The target is a K Homology domain-containing protein from a Candidatus Pacearchaeota archaeon: MQEIYIENIRKVLQNKKELEKKLDIKITNRGKNLFVEGEADNEFTAMQVMEAINCNFSVQRALSLNEDNIILQKINIKDITKRNDLERVRARIIGTQGKTLKTLNNLTECSISINNNRVGIIGPAQEIEDAVDALTSIINGSKQSNIYSRLEKRRKYKKENSPGTDLEDDLSL

The starting design is a minibinder of 79 residues: MREELTVDEAIRILDELARELRAAGIRVLVSRVTVRVDGESYEVNGLLFRTPDAWYLVQPMATPSGRVVAYVKTFPRRR

Folding the sequences together gives this model.
Amino acid sequence: MQEIYIENIRKVLQNKKELEKKLDIKITNRGKNLFVEGEADNEFTAMQVMEAINCNFSVQRALSLNEDNIILQKINIKDITKRNDLERVRARIIGTQGKTLKTLNNLTECSISINNNRVGIIGPAQEIEDAVDALTSIINGSKQSNIYSRLEKRRKYKKENSPGTDLEDDLSL
Amino acid sequence: MREELTVDEAIRILDELARELRAAGIRVLVSRVTVRVDGESYEVNGLLFRTPDAWYLVQPMATPSGRVVAYVKTFPRRR
Repeated sequence: MQEIYIENIRKVLQNKKELEKKLDIKITNRGKNLFVEGEADNEFTAMQVMEAINCNFSVQRALSLNEDNIILQKINIKDITKRNDLERVRARIIGTQGKTLKTLNNLTECSISINNNRVGIIGPAQEIEDAVDALTSIINGSKQSNIYSRLEKRRKYKKENSPGTDLEDDLSL
Repeated sequence: MREELTVDEAIRILDELARELRAAGIRVLVSRVTVRVDGESYEVNGLLFRTPDAWYLVQPMATPSGRVVAYVKTFPRRR
């Protein structure tokens, strides 16, 4: 049995039956303290889902962690920068009307969400590093246009080098 | 067998593992994981890294005995 504090416990409770069914676990709570019970592998996945909910992901997005090779990576803004103006740093990550965050999601093939100083990244393990690098660059003050250019070059490179590669990846191993 | 650890042992072992991997030239991404043991909360580093063969996700998890295991999930490397 695992225990976790959920800031938005209501989001979890409103989706309790779906979470229990899809994750093959039992959920109980005492206030904002959530308890998850199941097989060890199911508890691991459920804890990742709950951590994602604490990063302001929707339940639907958090449940993608139940898919193979999809993981949650978290970074803390305070661990990356010594700046004291963290509100401005967070504003750069989000962007006007959330446009920066939306663009990052599209270019990294990851889902990125922020709660205060916590940044959550959900995606395939092999895509996580590019997302972390982009976020680290934003936090350290790099121009967003330079970050987008690098990510667009990466995306273009993947397309040019994989027109049949996705169909053949299973055969290479 | 997964070895059950105290919280302090888990913190030391995961920090040491990260240092050893980095000394070997392996990039290690860290996620802080909150582990609750005996009603107390602890922050312990979870690790994500890759070798030529696989991706490794190492996450501290509480046990029913009030200890911690380093849960390991592996993923194939696909290109």

The site spans helices and strands of the target. It offers nonpolar side chains at Phe44, Ile71, Ile128 and Val132, backbone hydrogen-bonding groups at Gln2, Gln73 and Lys74, and acids at Glu3, Asp41, Asp79, Glu129 and Asp133. The binder meets it mainly with four strands.

All structures and binding changes here are computed, with none measured in the lab. Each round edits the baseline, meaning the best design so far. Edited residues always belong to the binder, and the partners they touch belong to the target.

Round 1 is Leu48Phe/Arg78Lys. Leu48, in the second strand, rests against target Ile71 and Ile128, while Arg78 in the tail only grazes the target. Predicted binding moves in neither direction, and the baseline stays. Phe48 keeps both partners and adds Ala125, so there seems to be room for a ring but little reward.

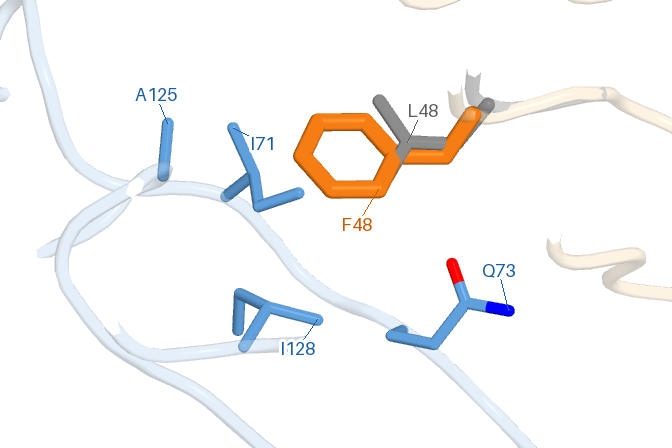
Leu48Phe near target Ile71, Ala125 and Ile128, with the old side chain gray, the new one orange and target residues blue. Each close-up shows one of several predicted models, with close polar atoms joined by dashes; the text goes by what most predictions agree on, which may be fewer bonds.

Round 2 tries Leu29Ala/Arg36Leu in the first strand. Leu29 lies against target Glu129 and Val132, and Arg36 forms a salt bridge with Glu3. The pair greatly decreases predicted affinity. Ala29 reaches neither former partner, Leu36 cannot form the bridge, and binder Val30 loses its backbone hydrogen bond to Gln73. Either edit could be responsible.

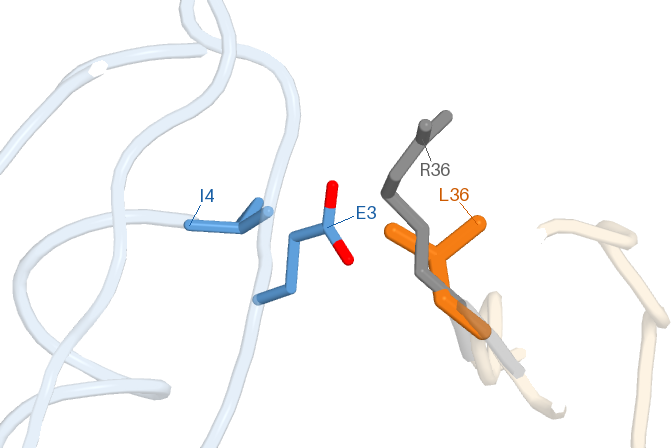
Arg36Leu beside target Glu3 and Ile4.

Round 3 is Arg27Lys/Tyr71Phe/Phe75Leu. Loop residue Arg27 pairs with target Asp133. In the fourth strand, Tyr71 hydrogen-bonds to Asp41, and Phe75 touches Asn69 and Ile71. Binding is expected to decrease relative to the baseline. Lys27 retains its salt bridge and adds one to Glu129, but Phe71 lacks the bonding hydroxyl and Leu75 hardly reaches the target. Those losses plausibly outweigh the gain.

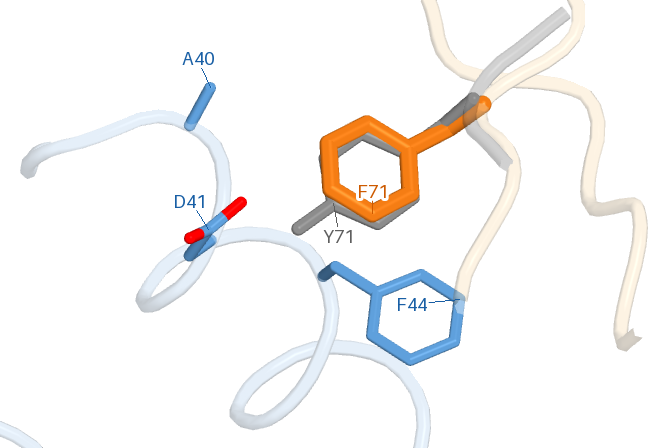
Tyr71Phe with target Ala40, Asp41 and Phe44.

Round 4 makes Arg27Trp/Lys73Gln/Arg78Ser. Arg27 contacts target Glu129 and Asp133, fourth-strand Lys73 leans on Phe44, and Arg78 brushes Asp169 and Leu171. The modelled hold is left much looser. Gln73 of the binder still meets Phe44, but the Asp133 salt bridge disappears, as does the backbone bond from binder Val30. Losing a positive charge beside two acids may contribute.

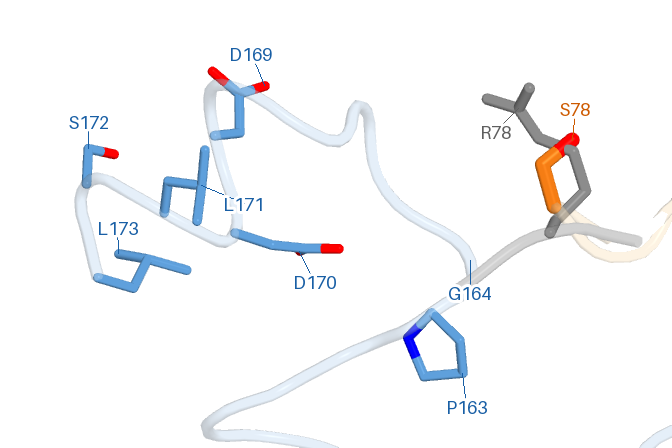
Arg78Ser with the target's end segment, including Asp169 and Leu171.

Round 5 is Trp55Tyr/Phe75Met/Arg78Lys. Third-strand Trp55 covers target Ala125, Gln126 and Glu129, Phe75 meets Asn69 and Ile71, and Arg78 is peripheral. This variant is predicted to be the stronger binder and becomes the baseline. Met75 adds contact with Ala125. Tyr55 gives up Glu129, which now forms a salt bridge with binder Arg27. A flexible methionine may fit more closely, though the edits are not separated.

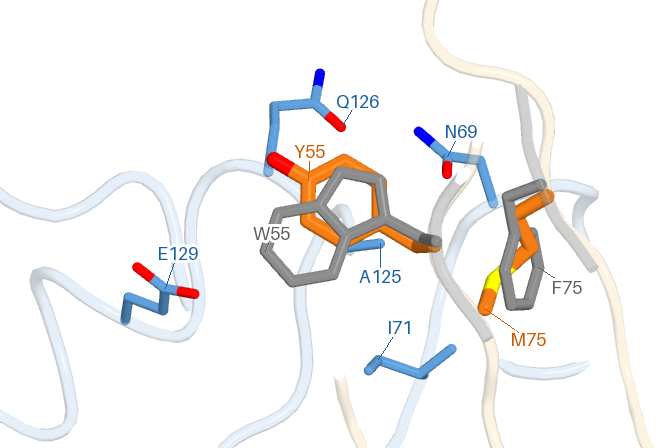
Trp55Tyr and Phe75Met among target Asn69, Ile71, Ala125, Gln126 and Glu129.

Round 6 tries Arg27Gln/Leu29Arg/Leu57Lys. Arg27 bridges target Glu129 and Asp133, Leu29 touches Gln73, Glu129 and Val132, and third-strand Leu57 sits on Phe44 and Ile71. Predicted binding moves sharply downward. Gln27 loses both bridges, although Arg29 picks up Asp133 and Lys57 bonds to the Leu72 backbone. The new polar contacts probably cannot repay the lost bridges and the cost of placing charges against nonpolar surface.

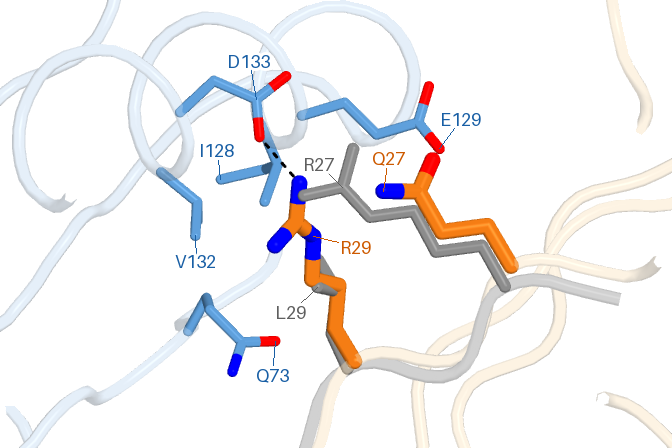
Leu29Arg and Arg27Gln near target Glu129, Val132 and Asp133.

Round 7 is Thr34Arg/Gln59Asn/Arg79Phe. First-strand Thr34 grazes target Glu51, third-strand Gln59 touches Phe44 and hydrogen-bonds to Gln48, and terminal Arg79 has no stable partner. Computed affinity is essentially unaltered, so the edits are dropped. Asn59 preserves both interactions, which may explain the tolerance. Arg34 finds no lasting contact, and Phe79 reaches Asn69 without evident benefit.

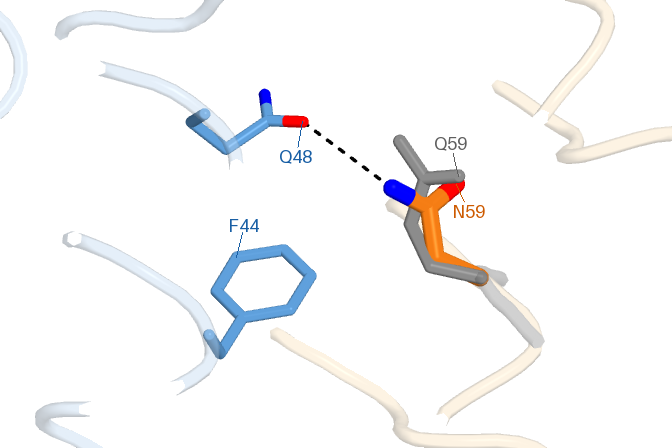
Gln59Asn beside target Phe44 and Gln48.

Round 8 makes Tyr55Leu/Tyr71Leu/Arg79Leu. Tyr55 lies on target Ala125 and Gln126, Tyr71 engages Asp41 and Phe44, and Arg79 is free. Binding is expected to fall below the baseline. Leu55 keeps its partners and the tail gains contacts, but Leu71 loses Asp41, while binder Leu57 and Lys73 come away from Phe44. As in round 3, removing Tyr71 is a plausible cause.

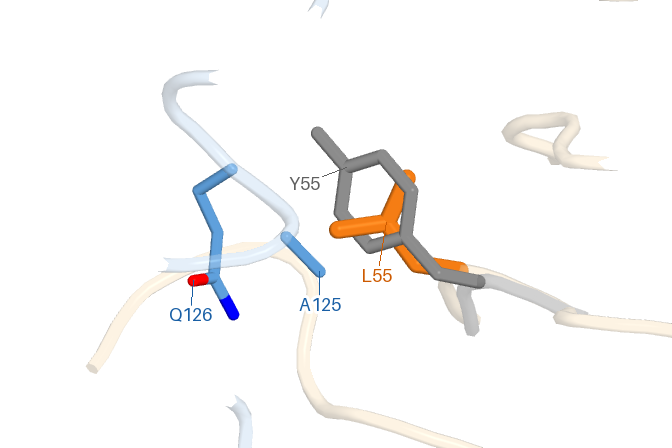
Tyr55Leu against target Ala125 and Gln126.

Round 9 is Arg32Glu/Arg36Phe/Lys78Arg. First-strand Arg32 and Arg36 form salt bridges with target Asp79 and Glu3 respectively, and Lys78 has no regular partner. The predicted hold remains about as it was, and the baseline stands. Both bridges go, but Glu32 keeps the backbone bond to Lys74, and Phe36 lies against Glu3 and Ile4. The bridges may be worth little, or the new packing may offset their loss.

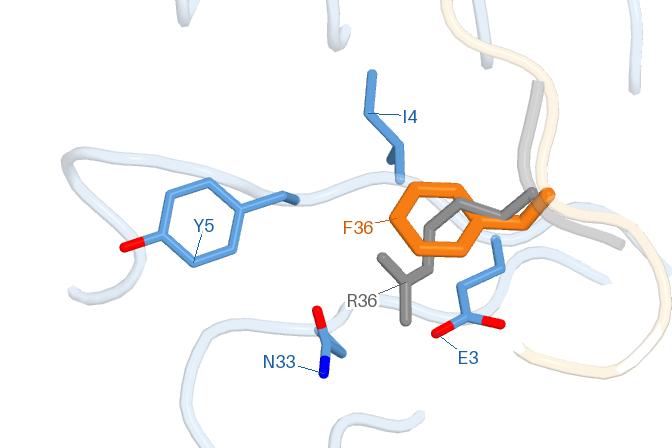
Arg36Phe near target Glu3, Ile4 and Tyr5.

Round 10 tries Leu57Met/Met61Leu/Ala62Gln along the third strand. Leu57 touches target Phe44 and Ile71, Met61 touches Gln2, Phe44 and Met47, and Ala62 makes a backbone bond to Gln2. The variant is predicted to bind about equally well and is not kept. Of these contacts only Met47 is lost, suggesting that leucine and methionine can do similar work here.

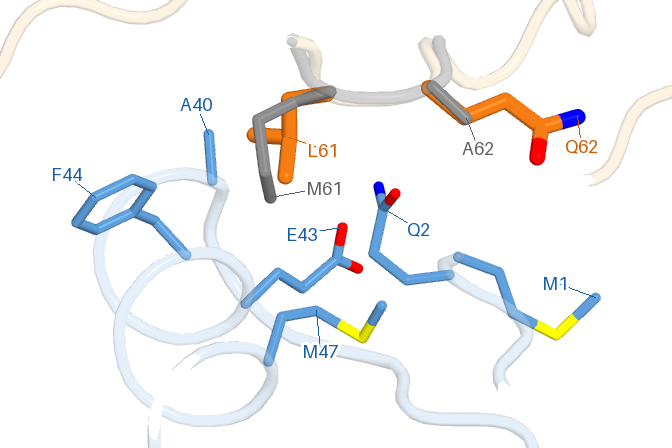
Met61Leu and Ala62Gln with target Gln2, Phe44 and Met47.

Round 11 is Asp15Glu/Arg32Glu/Asp38Arg. Helix residue Asp15 and loop residue Asp38 make no persistent contact, while Arg32 pairs with target Asp79. Predicted binding shows no clear shift, and nothing is carried forward. Glu32 again loses the bridge and keeps its backbone bond. With no new packing to compensate, that bridge appears dispensable.

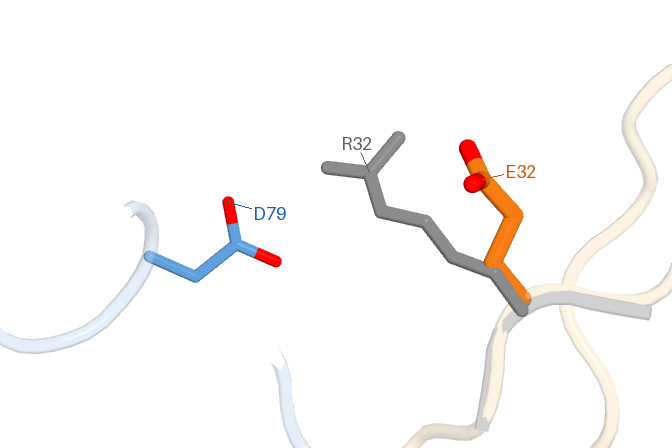
Arg32Glu beside target Asp79.

Round 12 makes Tyr55Trp/Ala62Met/Arg79Glu. Tyr55 contacts target Ala125 and Gln126, Ala62 bonds to Gln2, and Arg79 is unengaged. Modelled affinity hardly changes, so the baseline stays. Trp55 regains Glu129 as binder Arg27 loses its bridge to that acid, and Met62 keeps the backbone bond. Either ring seems acceptable at 55, which hints that Met75 matters more in round 5.

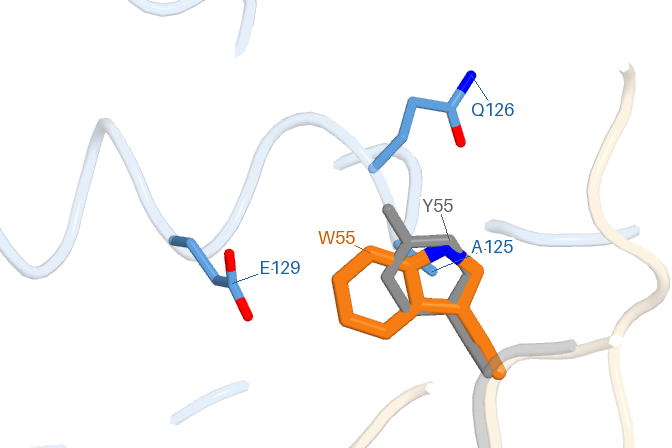
Tyr55Trp with target Ala125, Gln126 and Glu129.

Round 13 is Arg2Trp/Ser31Asp/Arg79His. Arg2 skims target Ala40 and Asp41, first-strand Ser31 hydrogen-bonds to Gln73 and the Lys74 backbone, and Arg79 is free. Binding is expected to stay level, and the edits are set aside. Asp31 gains a salt bridge with Lys74, but its bond to Gln73 and the backbone bond from binder Arg32 are lost. These changes may cancel.

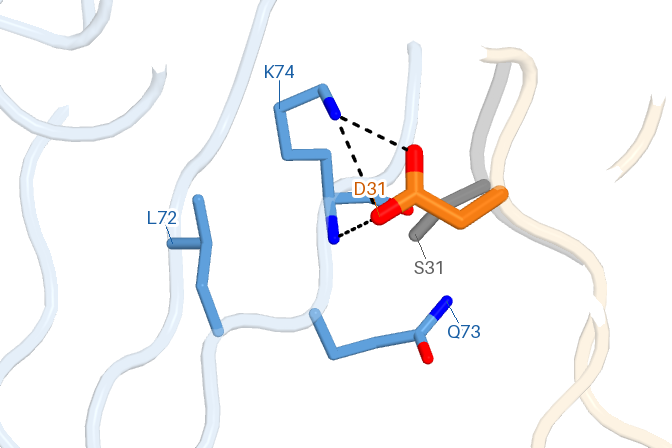
Ser31Asp alongside target Leu72, Gln73 and Lys74.

Round 14 tries Leu29His/Arg50Glu/Arg79Gln. Leu29 sits among target Gln73, Glu129 and Val132, second-strand Arg50 pairs with Glu129, and Arg79 has no partner. The computed hold becomes far looser. Glu50 now puts a negative charge near Glu129, while His29 and binder Ser31 lose their interactions with Gln73. Repulsion and a poorer fit at 29 probably both count.

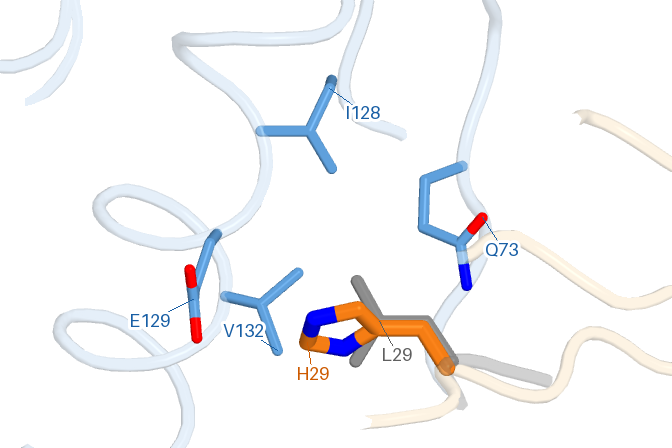
Leu29His among target Gln73, Ile128, Glu129 and Val132.

Round 15 is Leu29Ala/Arg79Lys. Leu29 again starts against target Gln73, Glu129 and Val132, with Arg79 unengaged. This variant is predicted to be much the weaker binder. Ala29 only brushes Gln73, and binder Ser31 loses its bond to Gln73 and its packing against Lys74. Since position 79 tolerates varied residues in other rounds, the likely cause is removal of the leucine, whose bulk may also seat the neighbouring stretch of strand.

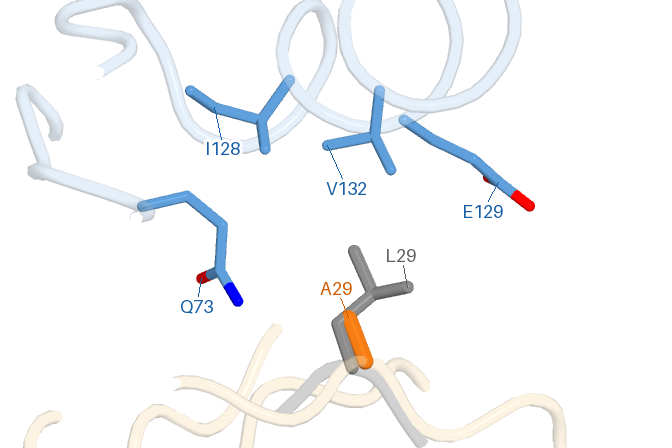
Leu29Ala with target Gln73, Ile128, Glu129 and Val132.

Round 16 makes Arg36Phe/Gln59Tyr. Arg36 pairs with target Glu3, and Gln59 touches Phe44 and hydrogen-bonds to Gln48. Predicted binding moves upward, and this becomes the baseline. Phe36 lies on Glu3 and Ile4, and Tyr59 on Phe44 and Gln48, so ring packing replaces two polar interactions. Arg36Phe also appears in the level result of round 9, which points toward Tyr59 or the combination without isolating either.

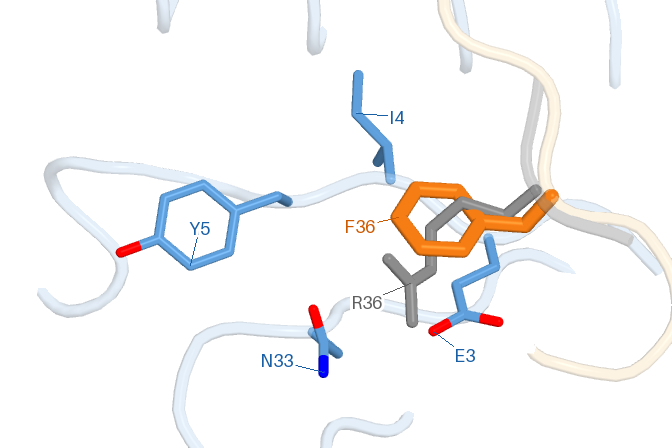
Arg36Phe beside target Glu3, Ile4 and Tyr5.

Round 17 is Leu29Glu/Tyr59Gln/Met61Ile. Leu29 contacts target Gln73, Glu129 and Val132, Tyr59 covers Phe44 and Gln48, and Met61 reaches Gln2, Glu43 and Phe44. The edits greatly decrease predicted affinity. Glu29 sits close to the like-charged Glu129, while Gln59 and Ile61 retain only Phe44. Repulsion together with reduced packing is the likely explanation.

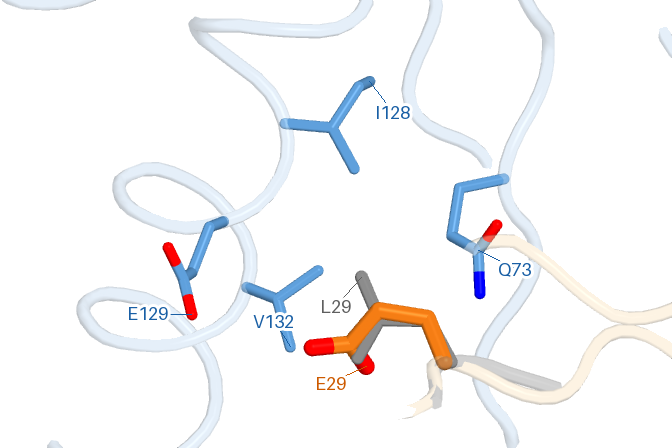
Leu29Glu near target Gln73, Glu129 and Val132.

Round 18 tries Phe36Tyr/Ala62Leu. Phe36 touches target Glu3 and Ile4, and Ala62 bonds to Gln2. Binding is expected to stay level with the baseline, which is retained. Tyr36 keeps Glu3 but not Ile4, and Leu62 preserves the bond. Position 62 probably accepts different side chains because it binds through its backbone.

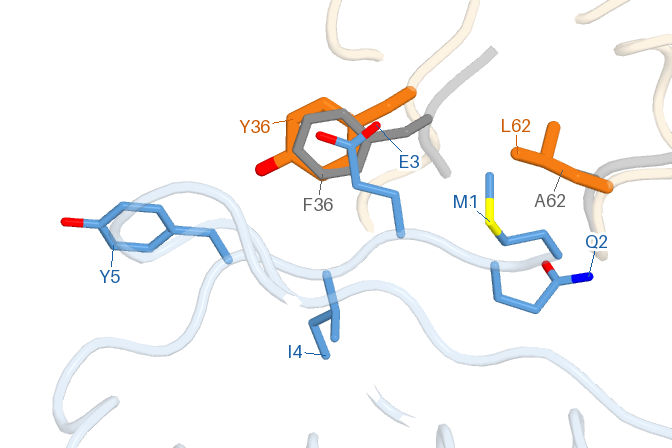
Phe36Tyr and Ala62Leu along target Gln2, Glu3 and Ile4.

The best design overall comes from round 16 and carries Arg36Phe/Trp55Tyr/Gln59Tyr/Phe75Met/Arg78Lys. It is predicted to bind better than the start, with a confidently modelled interface.

Its sequence is: MREELTVDEAIRILDELARELRAAGIRVLVSRVTVFVDGESYEVNGLLFRTPDAYYLVYPMATPSGRVVAYVKTMPRKR

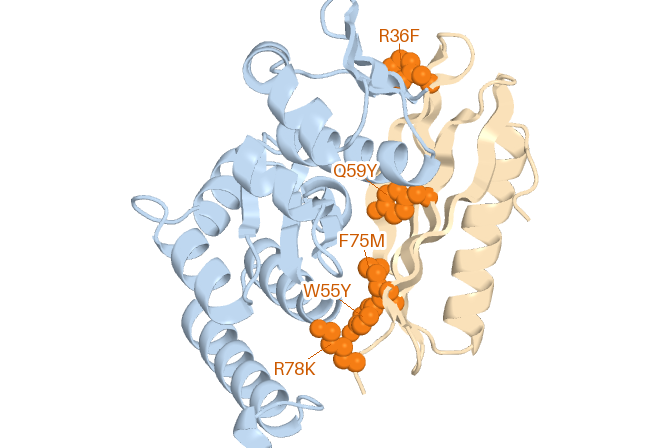
The final complex, with the target pale blue, the binder pale orange and side chains that differ from the start as orange spheres.

The predictions favor, most consistently, leucine at binder position 29, against target Gln73, Glu129 and Val132. Every variant with a small, polar or charged replacement fares far worse. Nearby, they favor positive side chains at binder 27 and 50 facing the acidic patch of Glu129 and Asp133, with backbone hydrogen bonds from the first strand to target Gln73 and Lys74.

Across target Phe44 and Ile71, they favor sizeable nonpolar side chains at binder 48, 57 and 61, and tyrosine at 71 to reach Asp41. The improving combinations put methionine at binder 75 and aromatic rings at 36 and 59, while 55 accepts tyrosine or tryptophan. Binder positions 32, 62, 78 and 79 are permissive.

The changes to avoid are acids facing target Glu129, an uncharged residue at binder 27, loss of the Tyr71 hydroxyl and, above all, trading Leu29 for something smaller or more polar.